Fitting a nanobody to a bacterial immunity protein

The site on immunity protein 53, from a Hymenobacteraceae polymorphic toxin system, posed a mixed chemical problem. A binder had to cover aromatic and aliphatic side chains on strands and a neighboring helix, while accommodating exposed backbone groups and acidic residues nearby. All structures and binding outcomes here came from computation, with nothing measured in an assay.

Target sequence: MSDVKERIVKQGFWFYGGSIKKGVMIKAINYDFWYETEKEEGLDMEGEVPKLNENGEMYMITWTDATFNENESFKVGNLDLESTVNLAESVVGKINWIK

Starting nanobody: QVQLVESGGRLVQTGGSLRLSCAASGDTSGRLSMGWFRQAPGKEREFVAAILWSDGKTYYADSVAGRFTISRDNAKNTVALQMNSLKPEDTAIYYCAAVIIDPGGNFSMYWGQGTQVTVSS

Structure prediction before any mutation:
């Protein structure tokens, strides 16, 4: 990957157990996170190519603390923003998006 | 520390129905959600459905909404996916997934081995 570009397109808060404030970001990135992770782990990539939307991007969910510091949680995403928002909420429930 | 075991995948005809099941074992304290992803040959693994463990709210990908229903059984520590009106494009390996938060606040996603669903025309 020779020219990585990332930008935050949404960020918000959610509450674990109703009381513990946590954060989340959605980033637009110019690389296929799934493809790059499989390649770094040495998986058989036969015939696979990076999958990106028509703008050359995907959206990646990044889990954070309440000050938007990233943690070591898993990363997941989708090719369009609306389905990526749905996916984030399918993990933690209601997210109060501030961006 | 968490193991997920899927069952129920098989060959069915277009328009048919199928029920997948996933049993969780091990330490599931901190579980936030469970659900299903699927992967067809030559495609990325895609989200299918999920259920929040706290309140039972369900989420679906647009491609399966109205045809698939996810449910849970807390007593048996299982989730199920009822798949109706099956189409050839539903052909895929279906993976059960669970998201668990640890005491340090990090999320882990656990995957089952997958179960093959094939929908013939």
């Amino acid at each position: 990957m020779s020219d990585v570009k990332e930008r935050i397109v949404k960020q918000g808060f959610w509450f674990y157990g109703g009381s513990i404030k946590k954060g989340v970001m959605i980033k637009a990135i110019n690389y296929d996170f799934w493809y790059e992770t499989e390649k770094e782990e040495g998986l058989d990539m036969e015939g696979e190519v990076p999958k990106l939307n028509e703008n050359g991007e995907m959206y990646m969910i990044t889990w954070t603390d309440a000050t938007f510091n990233e943690n070591e949680s898993f990363k997941v995403g989708n090719l369009d923003l609306e389905s990526t928002v749905n996916l984030a909420e399918s993990v933690v429930g209601k997210i109060n998006w501030i961006k | 520390q968490v193991q997920l075991v899927e069952s129920g995948g098989r060959l069915v005809q277009t328009g048919g129905s199928l029920r997948l099941s996933c049993a969780a074992s091990g330490d599931t304290s901190g579980r936030l959600s469970m659900g299903w992803f699927r992967q067809a040959p030559g495609k990325e693994r895609e989200f299918v459905a999920a259920i929040l463990w706290s309140d039972g709210k369900t989420y679906y990908a647009d491609s399966v909404a109205g045809r698939f229903t996810i449910s849970r059984d807390n007593a048996k520590n299982t989730v199920a996916l009822q798949m109706n009106s099956l189409k050839p494009e539903d052909t895929a390996i279906y993976y059960c997934a669970a998201v668990i938060i640890d005491p340090g606040g990090n999320f882990s996603m656990y995957w089952g081995q997958g179960t093959q669903v094939t929908v013939s025309s």

Numbering runs sequentially along each chain rather than by an antibody scheme, and residues belong to the nanobody unless marked as the target's. Each candidate was made from and compared with the baseline, the best design up to that point.

The first candidate was L52→Y/F107→I/S108→H. In CDR2, L52 lay against target V92 and G93. In CDR3, F107 sat among target W14, W63, F74, V91 and V92, and S108 grazed target F74. Predicted affinity was far lower, with no reliable pose to explain why.

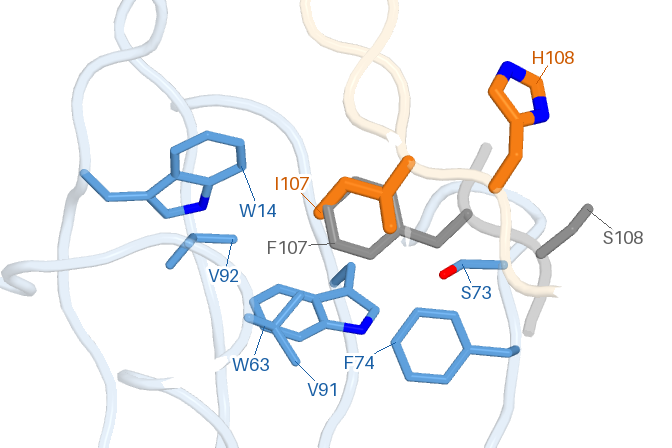
F107→I/S108→H near target W14, W63 and F74, with old side chains gray, new ones orange and target residues blue. The close-ups each come from a single predicted structure, whose polar contacts are dashed; a bond that most other predictions lack is treated as absent in the text.

R31→I/L52→Y/N106→K changed the same leucine, along with R31, which had no steady contact, and N106, which brushed target N71 through S73. Predicted affinity was higher, and this became the baseline. Y52 spread across target S90 through G93 and hydrogen-bonded to the target V92 backbone, K106 met target E72, and I31 stayed free. Tyrosine's combination of a broad ring and a hydroxyl plausibly suited the helix end, though its contribution was not isolated.

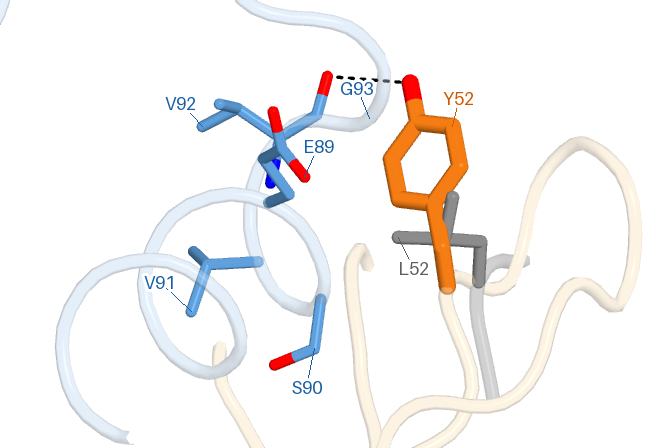
L52→Y beside target E89 through G93.

Y52→N/Y59→N replaced that tyrosine and a second in CDR2, which rested on target N86, E89 and S90. The predicted effect was strongly negative. No dependable pose emerged, but asparagine was probably too small to cover the helix as the rings had.

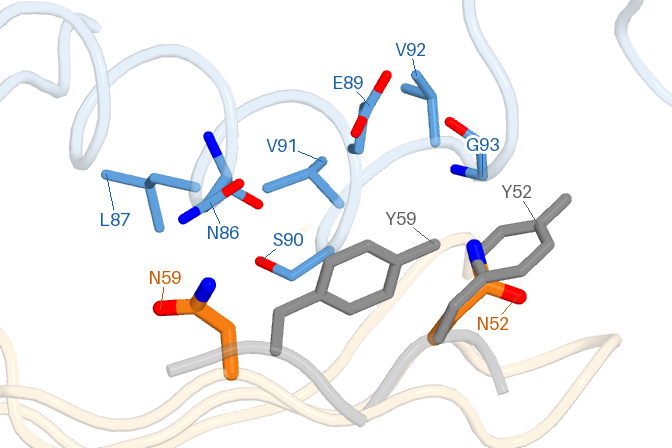
Y52→N/Y59→N near target N86, E89, S90 and V92.

Y52→R/Y59→N/F107→I altered both helix-facing tyrosines and the phenylalanine against target W14, W63 and F74. It was far inferior by the score. R52 hydrogen-bonded to the target E89 backbone, N59 touched only target S90, and I107 retained those aromatic partners. S33 lost its bond to the target S90 backbone, so a poorer fit along the helix may have been responsible.

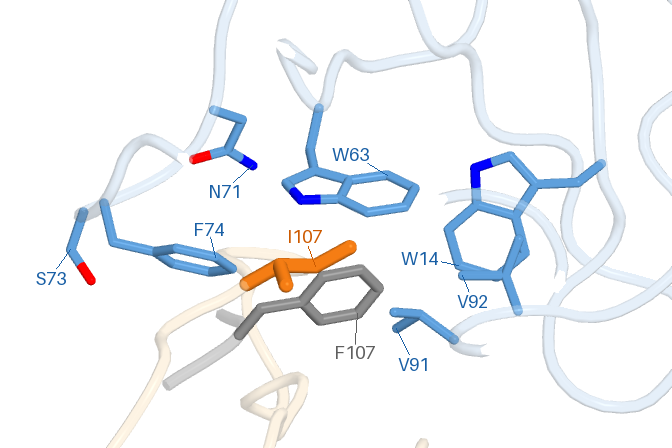
F107→I among target W14, W63 and F74.

In I51→R/Y52→E/F107→N, I51 had only skimmed target S90, whereas Y52 covered the helix end and F107 the aromatic patch. This was expected to reduce affinity sharply. The pose was uncertain, although polar groups would likely be costly to bury on those surfaces.

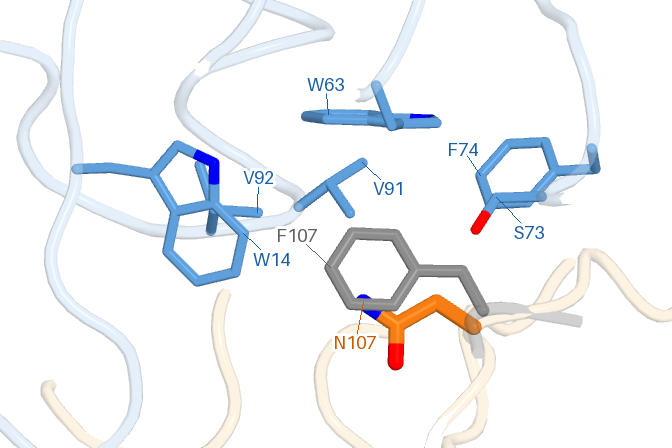
F107→N overlaid on the baseline pose, near target W14, W63 and F74.

Y52→R/S108→G exchanged the tyrosine bonded to target V92 and the serine grazing target F74. Predicted affinity was much lower. R52 reached the target E89 backbone but packed only against target G93, while G108 remained marginal. The new hydrogen bond apparently did not repay the lost ring packing.

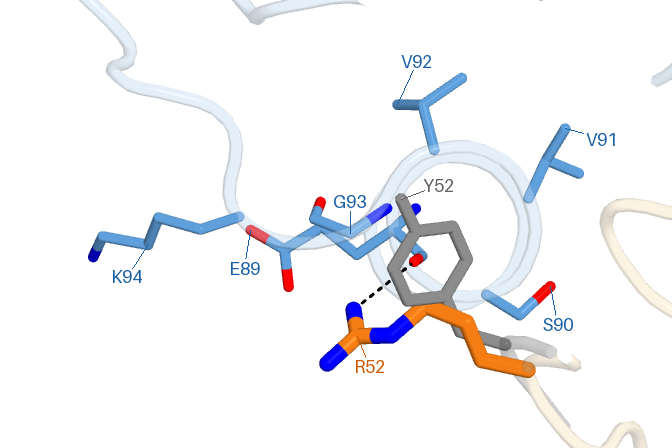
Y52→R beside target E89 through K94.

Next came Y59→W/K106→H/M109→Y. Y59 had lain along the target helix, K106 against target E72, and M109 on target F74 and V76. The set was predicted to destabilize the complex severely. It gave no trustworthy pose, so crowding by the larger rings was only a guess.

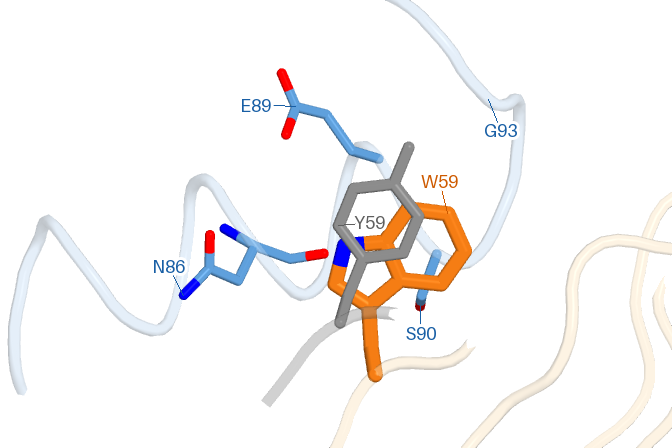
Y59→W near target N86, E89 and S90.

Y52→K/F107→M/M109→D changed the residues covering the target's helix end, its tryptophans and its F74, respectively. The predicted effect was heavily negative, and the placement unresolved. Putting charges against nonpolar surface was a plausible cause.

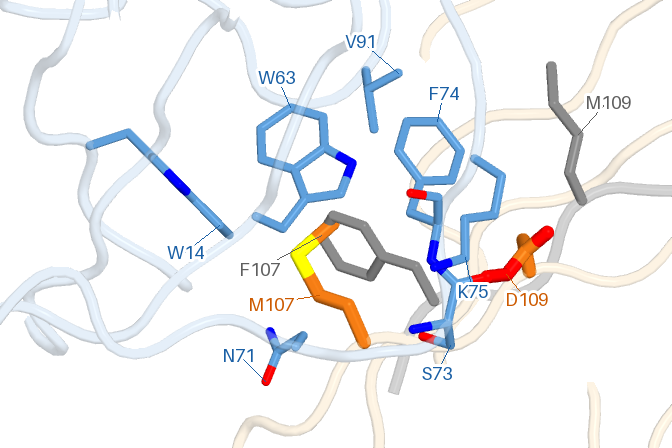
F107→M/M109→D near target W14, W63 and F74.

A50→S/Y59→F added a hydroxyl to an alanine just touching target S90 and removed one from the tyrosine on target N86, E89 and S90. By the score it was far inferior. Without a reliable pose, contacts could not explain so large a response to such small changes.

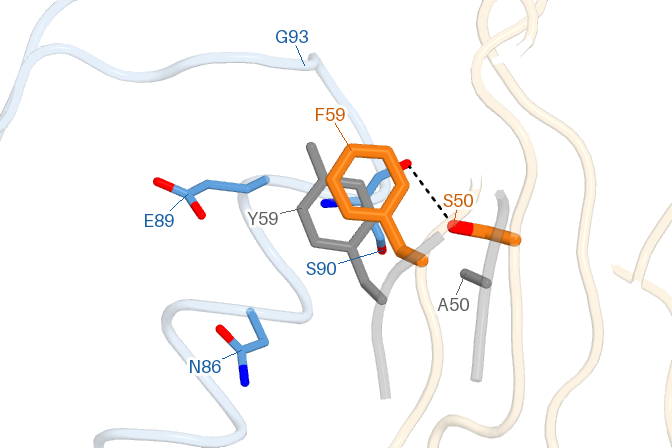
A50→S/Y59→F beside target N86, E89 and S90.

F107→V/S108→H/M109→R rewrote the CDR3 stretch lying over target W14, W63, F74 and V76. Predicted affinity was far lower. No pose was well defined, but a shorter side chain and a charged one may have covered this hydrophobic patch poorly.

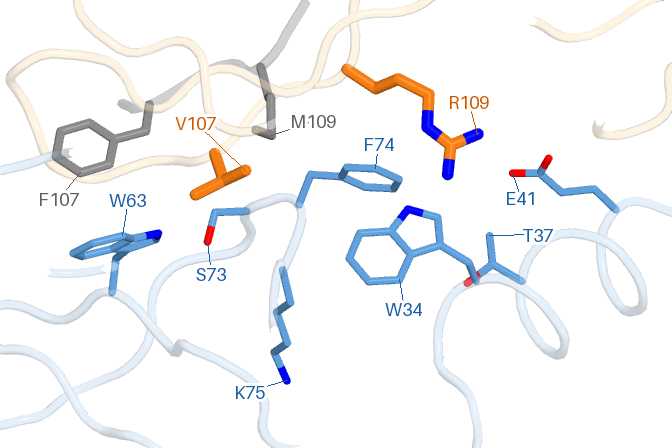
F107→V/M109→R near target W34, W63 and F74.

G105→L/M109→L involved a glycine with no steady contact and the methionine on target F74 and V76. The pair was expected to enhance affinity and was carried forward. L105 reached target Y16 and I20, while L109 kept target F74. The added hydrophobic contact seemed the likelier source of the gain, though neither replacement was tested alone.

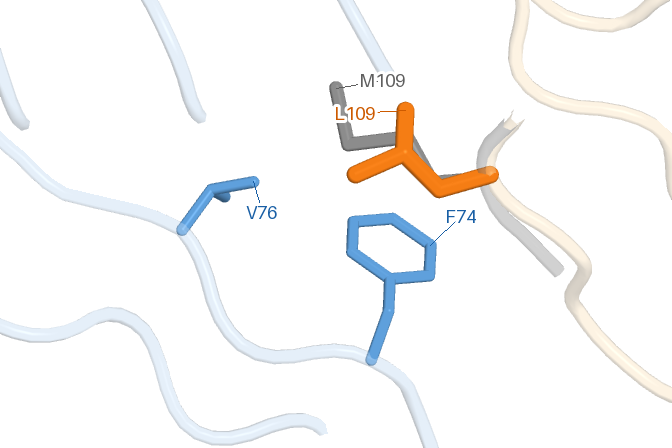
M109→L beside target F74 and V76.

In L32→I/S33→R/I51→V, both CDR1 residues had touched target V91, S33 also bonded to the target S90 backbone, and I51 was peripheral. The predicted effect was strongly negative, with no settled pose. Arginine may not have fitted where serine approached the helix closely.

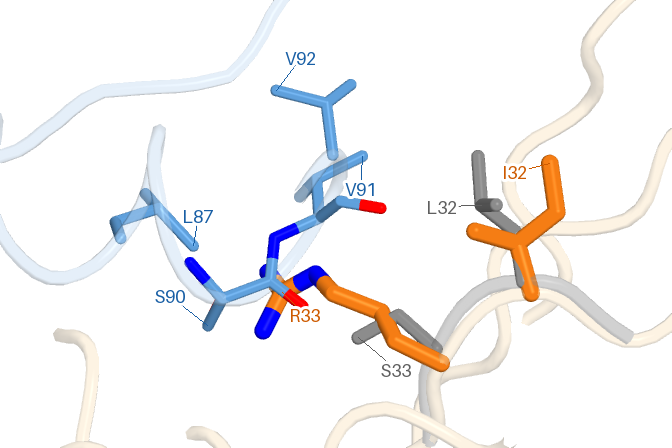
L32→I/S33→R overlaid on the baseline pose, near target S90 and V91.

G104→S/F107→I/S108→H changed a glycine without a steady partner, the ring on target W14, W63, F74 and V92, and the serine skimming target F74. It was predicted to stabilize the complex and became the baseline. I107 contacted target W63 and F74, and its backbone bonded to target S73, while S104 and H108 added no contacts. L32 shifted from target V91 to target W14 and Y16, perhaps compensating for the missing ring. I107 and H108 had also appeared in the first candidate, so their value seemed to depend on the surrounding sequence.

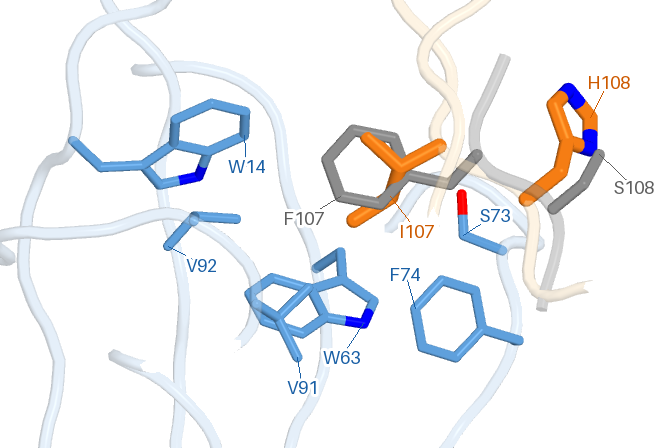
F107→I/S108→H near target W14, W63, S73 and F74.

Y52→E/Y59→D/L105→N replaced the tyrosines bonded to the backbone of target V92 and E89, plus the leucine on target Y16 and I20. Predicted affinity was much lower and the pose unclear. Lost packing and repulsion from target E89 could both have contributed.

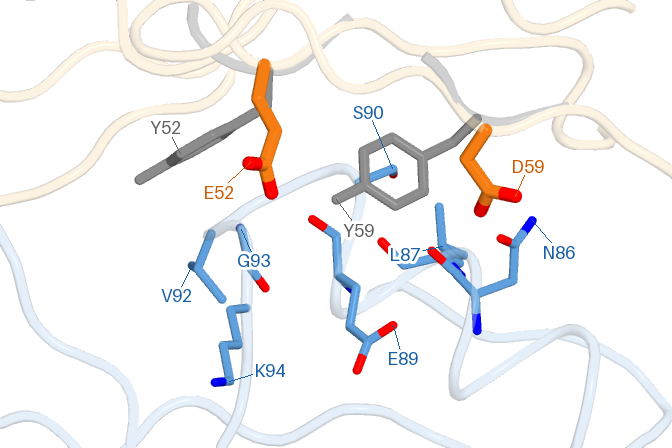
Y52→E/Y59→D overlaid on the baseline pose, near target E89, S90 and V92.

Y59→L/I107→L/L109→I changed the tyrosine on target E89 and S90 and both aliphatic residues on target F74. It was inferior by the score. L107 contacted target W14 and W63, and I109 kept target F74. L59 touched target N86 and S90 without bonding to target E89, and Y60 lost its backbone bond to target N86, suggesting a looser hold on the helix.

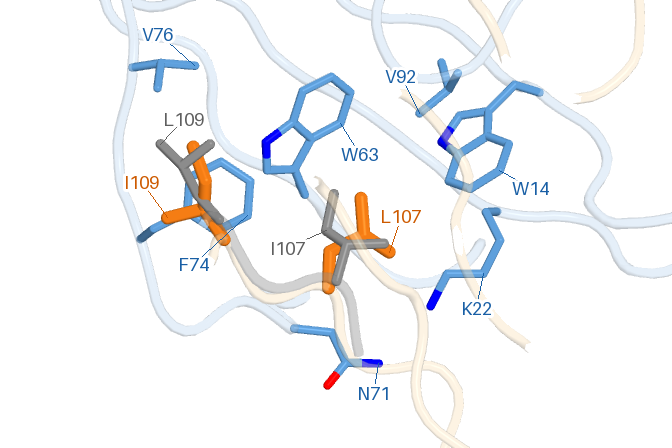
I107→L/L109→I among target W14, W63 and F74.

With S33→T/Y59→F/L109→E, the outgoing residues had bonded to the backbone of target S90 and E89 and rested on target F74, respectively. This was expected to reduce affinity greatly. The pose was unreliable, but the missing tyrosine hydroxyl and a carboxylate facing a ring were both suspects.

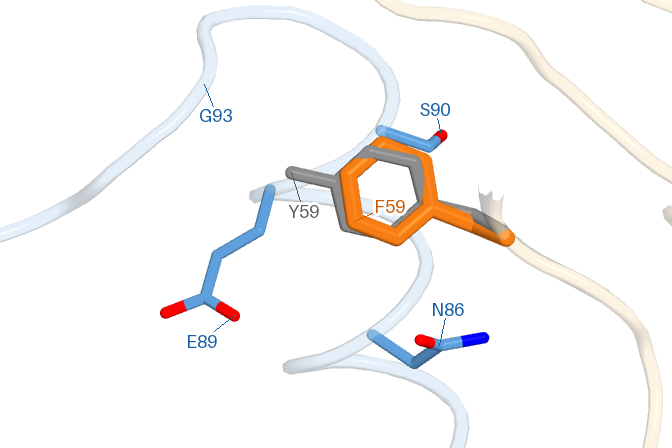
Y59→F overlaid on the baseline pose, near target N86, E89 and S90.

Y52→T/I101→D/L109→V altered contacts with the target's helix end, its Y16 and its F74. Predicted affinity was far lower, and no convincing placement resulted. Each replacement removed nonpolar surface, which probably thinned the interface.

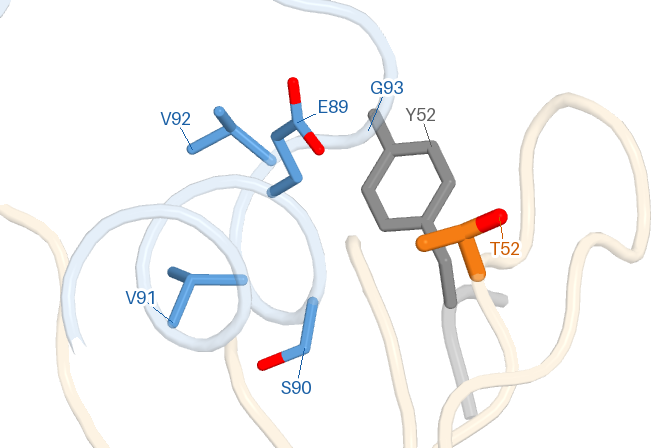
Y52→T beside target E89 through G93.

L32→I/Y52→W changed the leucine on target W14 and Y16 and the tyrosine on target V91 through G93. It was predicted to destabilize the complex markedly. With the pose undetermined, either isoleucine's branching or tryptophan's bulk and lack of a hydroxyl could have been the cause.

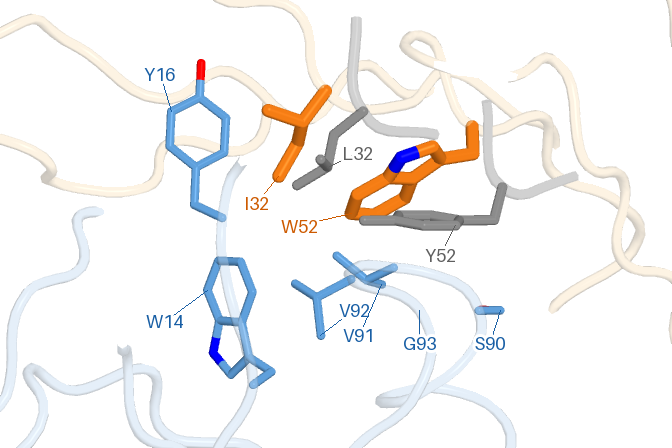
L32→I/Y52→W near target W14, Y16, V91 and V92.

L32→N/I107→P/L109→Y replaced aliphatic residues that together covered target W14, Y16, W63 and F74. The predicted effect was strongly negative. N32 bonded to the target V91 backbone, P107 touched target W63 and V91, and Y109 lay on target F74 and V76. Losing L32's packing and Y59's bond to target E89 likely outweighed these contacts.

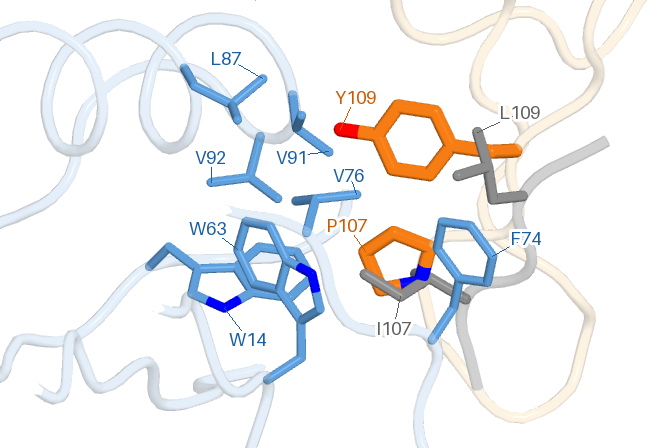
I107→P/L109→Y near target W63, F74, V76 and V91.

The best design overall carried R31→I/L52→Y/G104→S/G105→L/N106→K/F107→I/S108→H/M109→L. Its predicted affinity was far higher than that of the starting nanobody, and its interface was modelled with confidence.

Final nanobody: QVQLVESGGRLVQTGGSLRLSCAASGDTSGILSMGWFRQAPGKEREFVAAIYWSDGKTYYADSVAGRFTISRDNAKNTVALQMNSLKPEDTAIYYCAAVIIDPSLKIHLYWGQGTQVTVSS

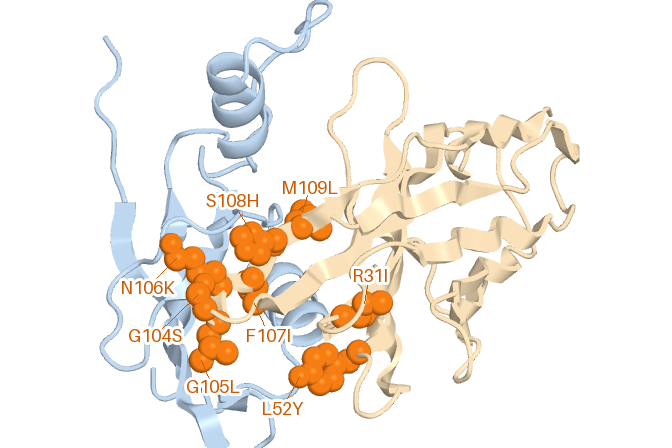
The final complex, with the target pale blue, the nanobody pale orange and side chains differing from the start as orange spheres.

Along the target helix, the predictions favored tyrosines at nanobody positions 52 and 59, each combining packing with a hydrogen bond to the target backbone, at V92 and E89 respectively. A small S33 bonded to target S90, with framework F47 and Y60 in support. Over the target's hydrophobic patch of W14, Y16, I20, W63 and F74, they favored aliphatic side chains: L32, V99, I101, L105, I107 and L109. Position 107 accommodated phenylalanine or isoleucine depending on context, while positions 31, 104 and 108 made little or no contact.

The predictions argued against replacing either tyrosine, even with another aromatic residue, against enlarging S33, and against charged or small polar side chains on the hydrophobic patch. Because every candidate combined replacements, these preferences were inferred from patterns across candidates rather than established one position at a time.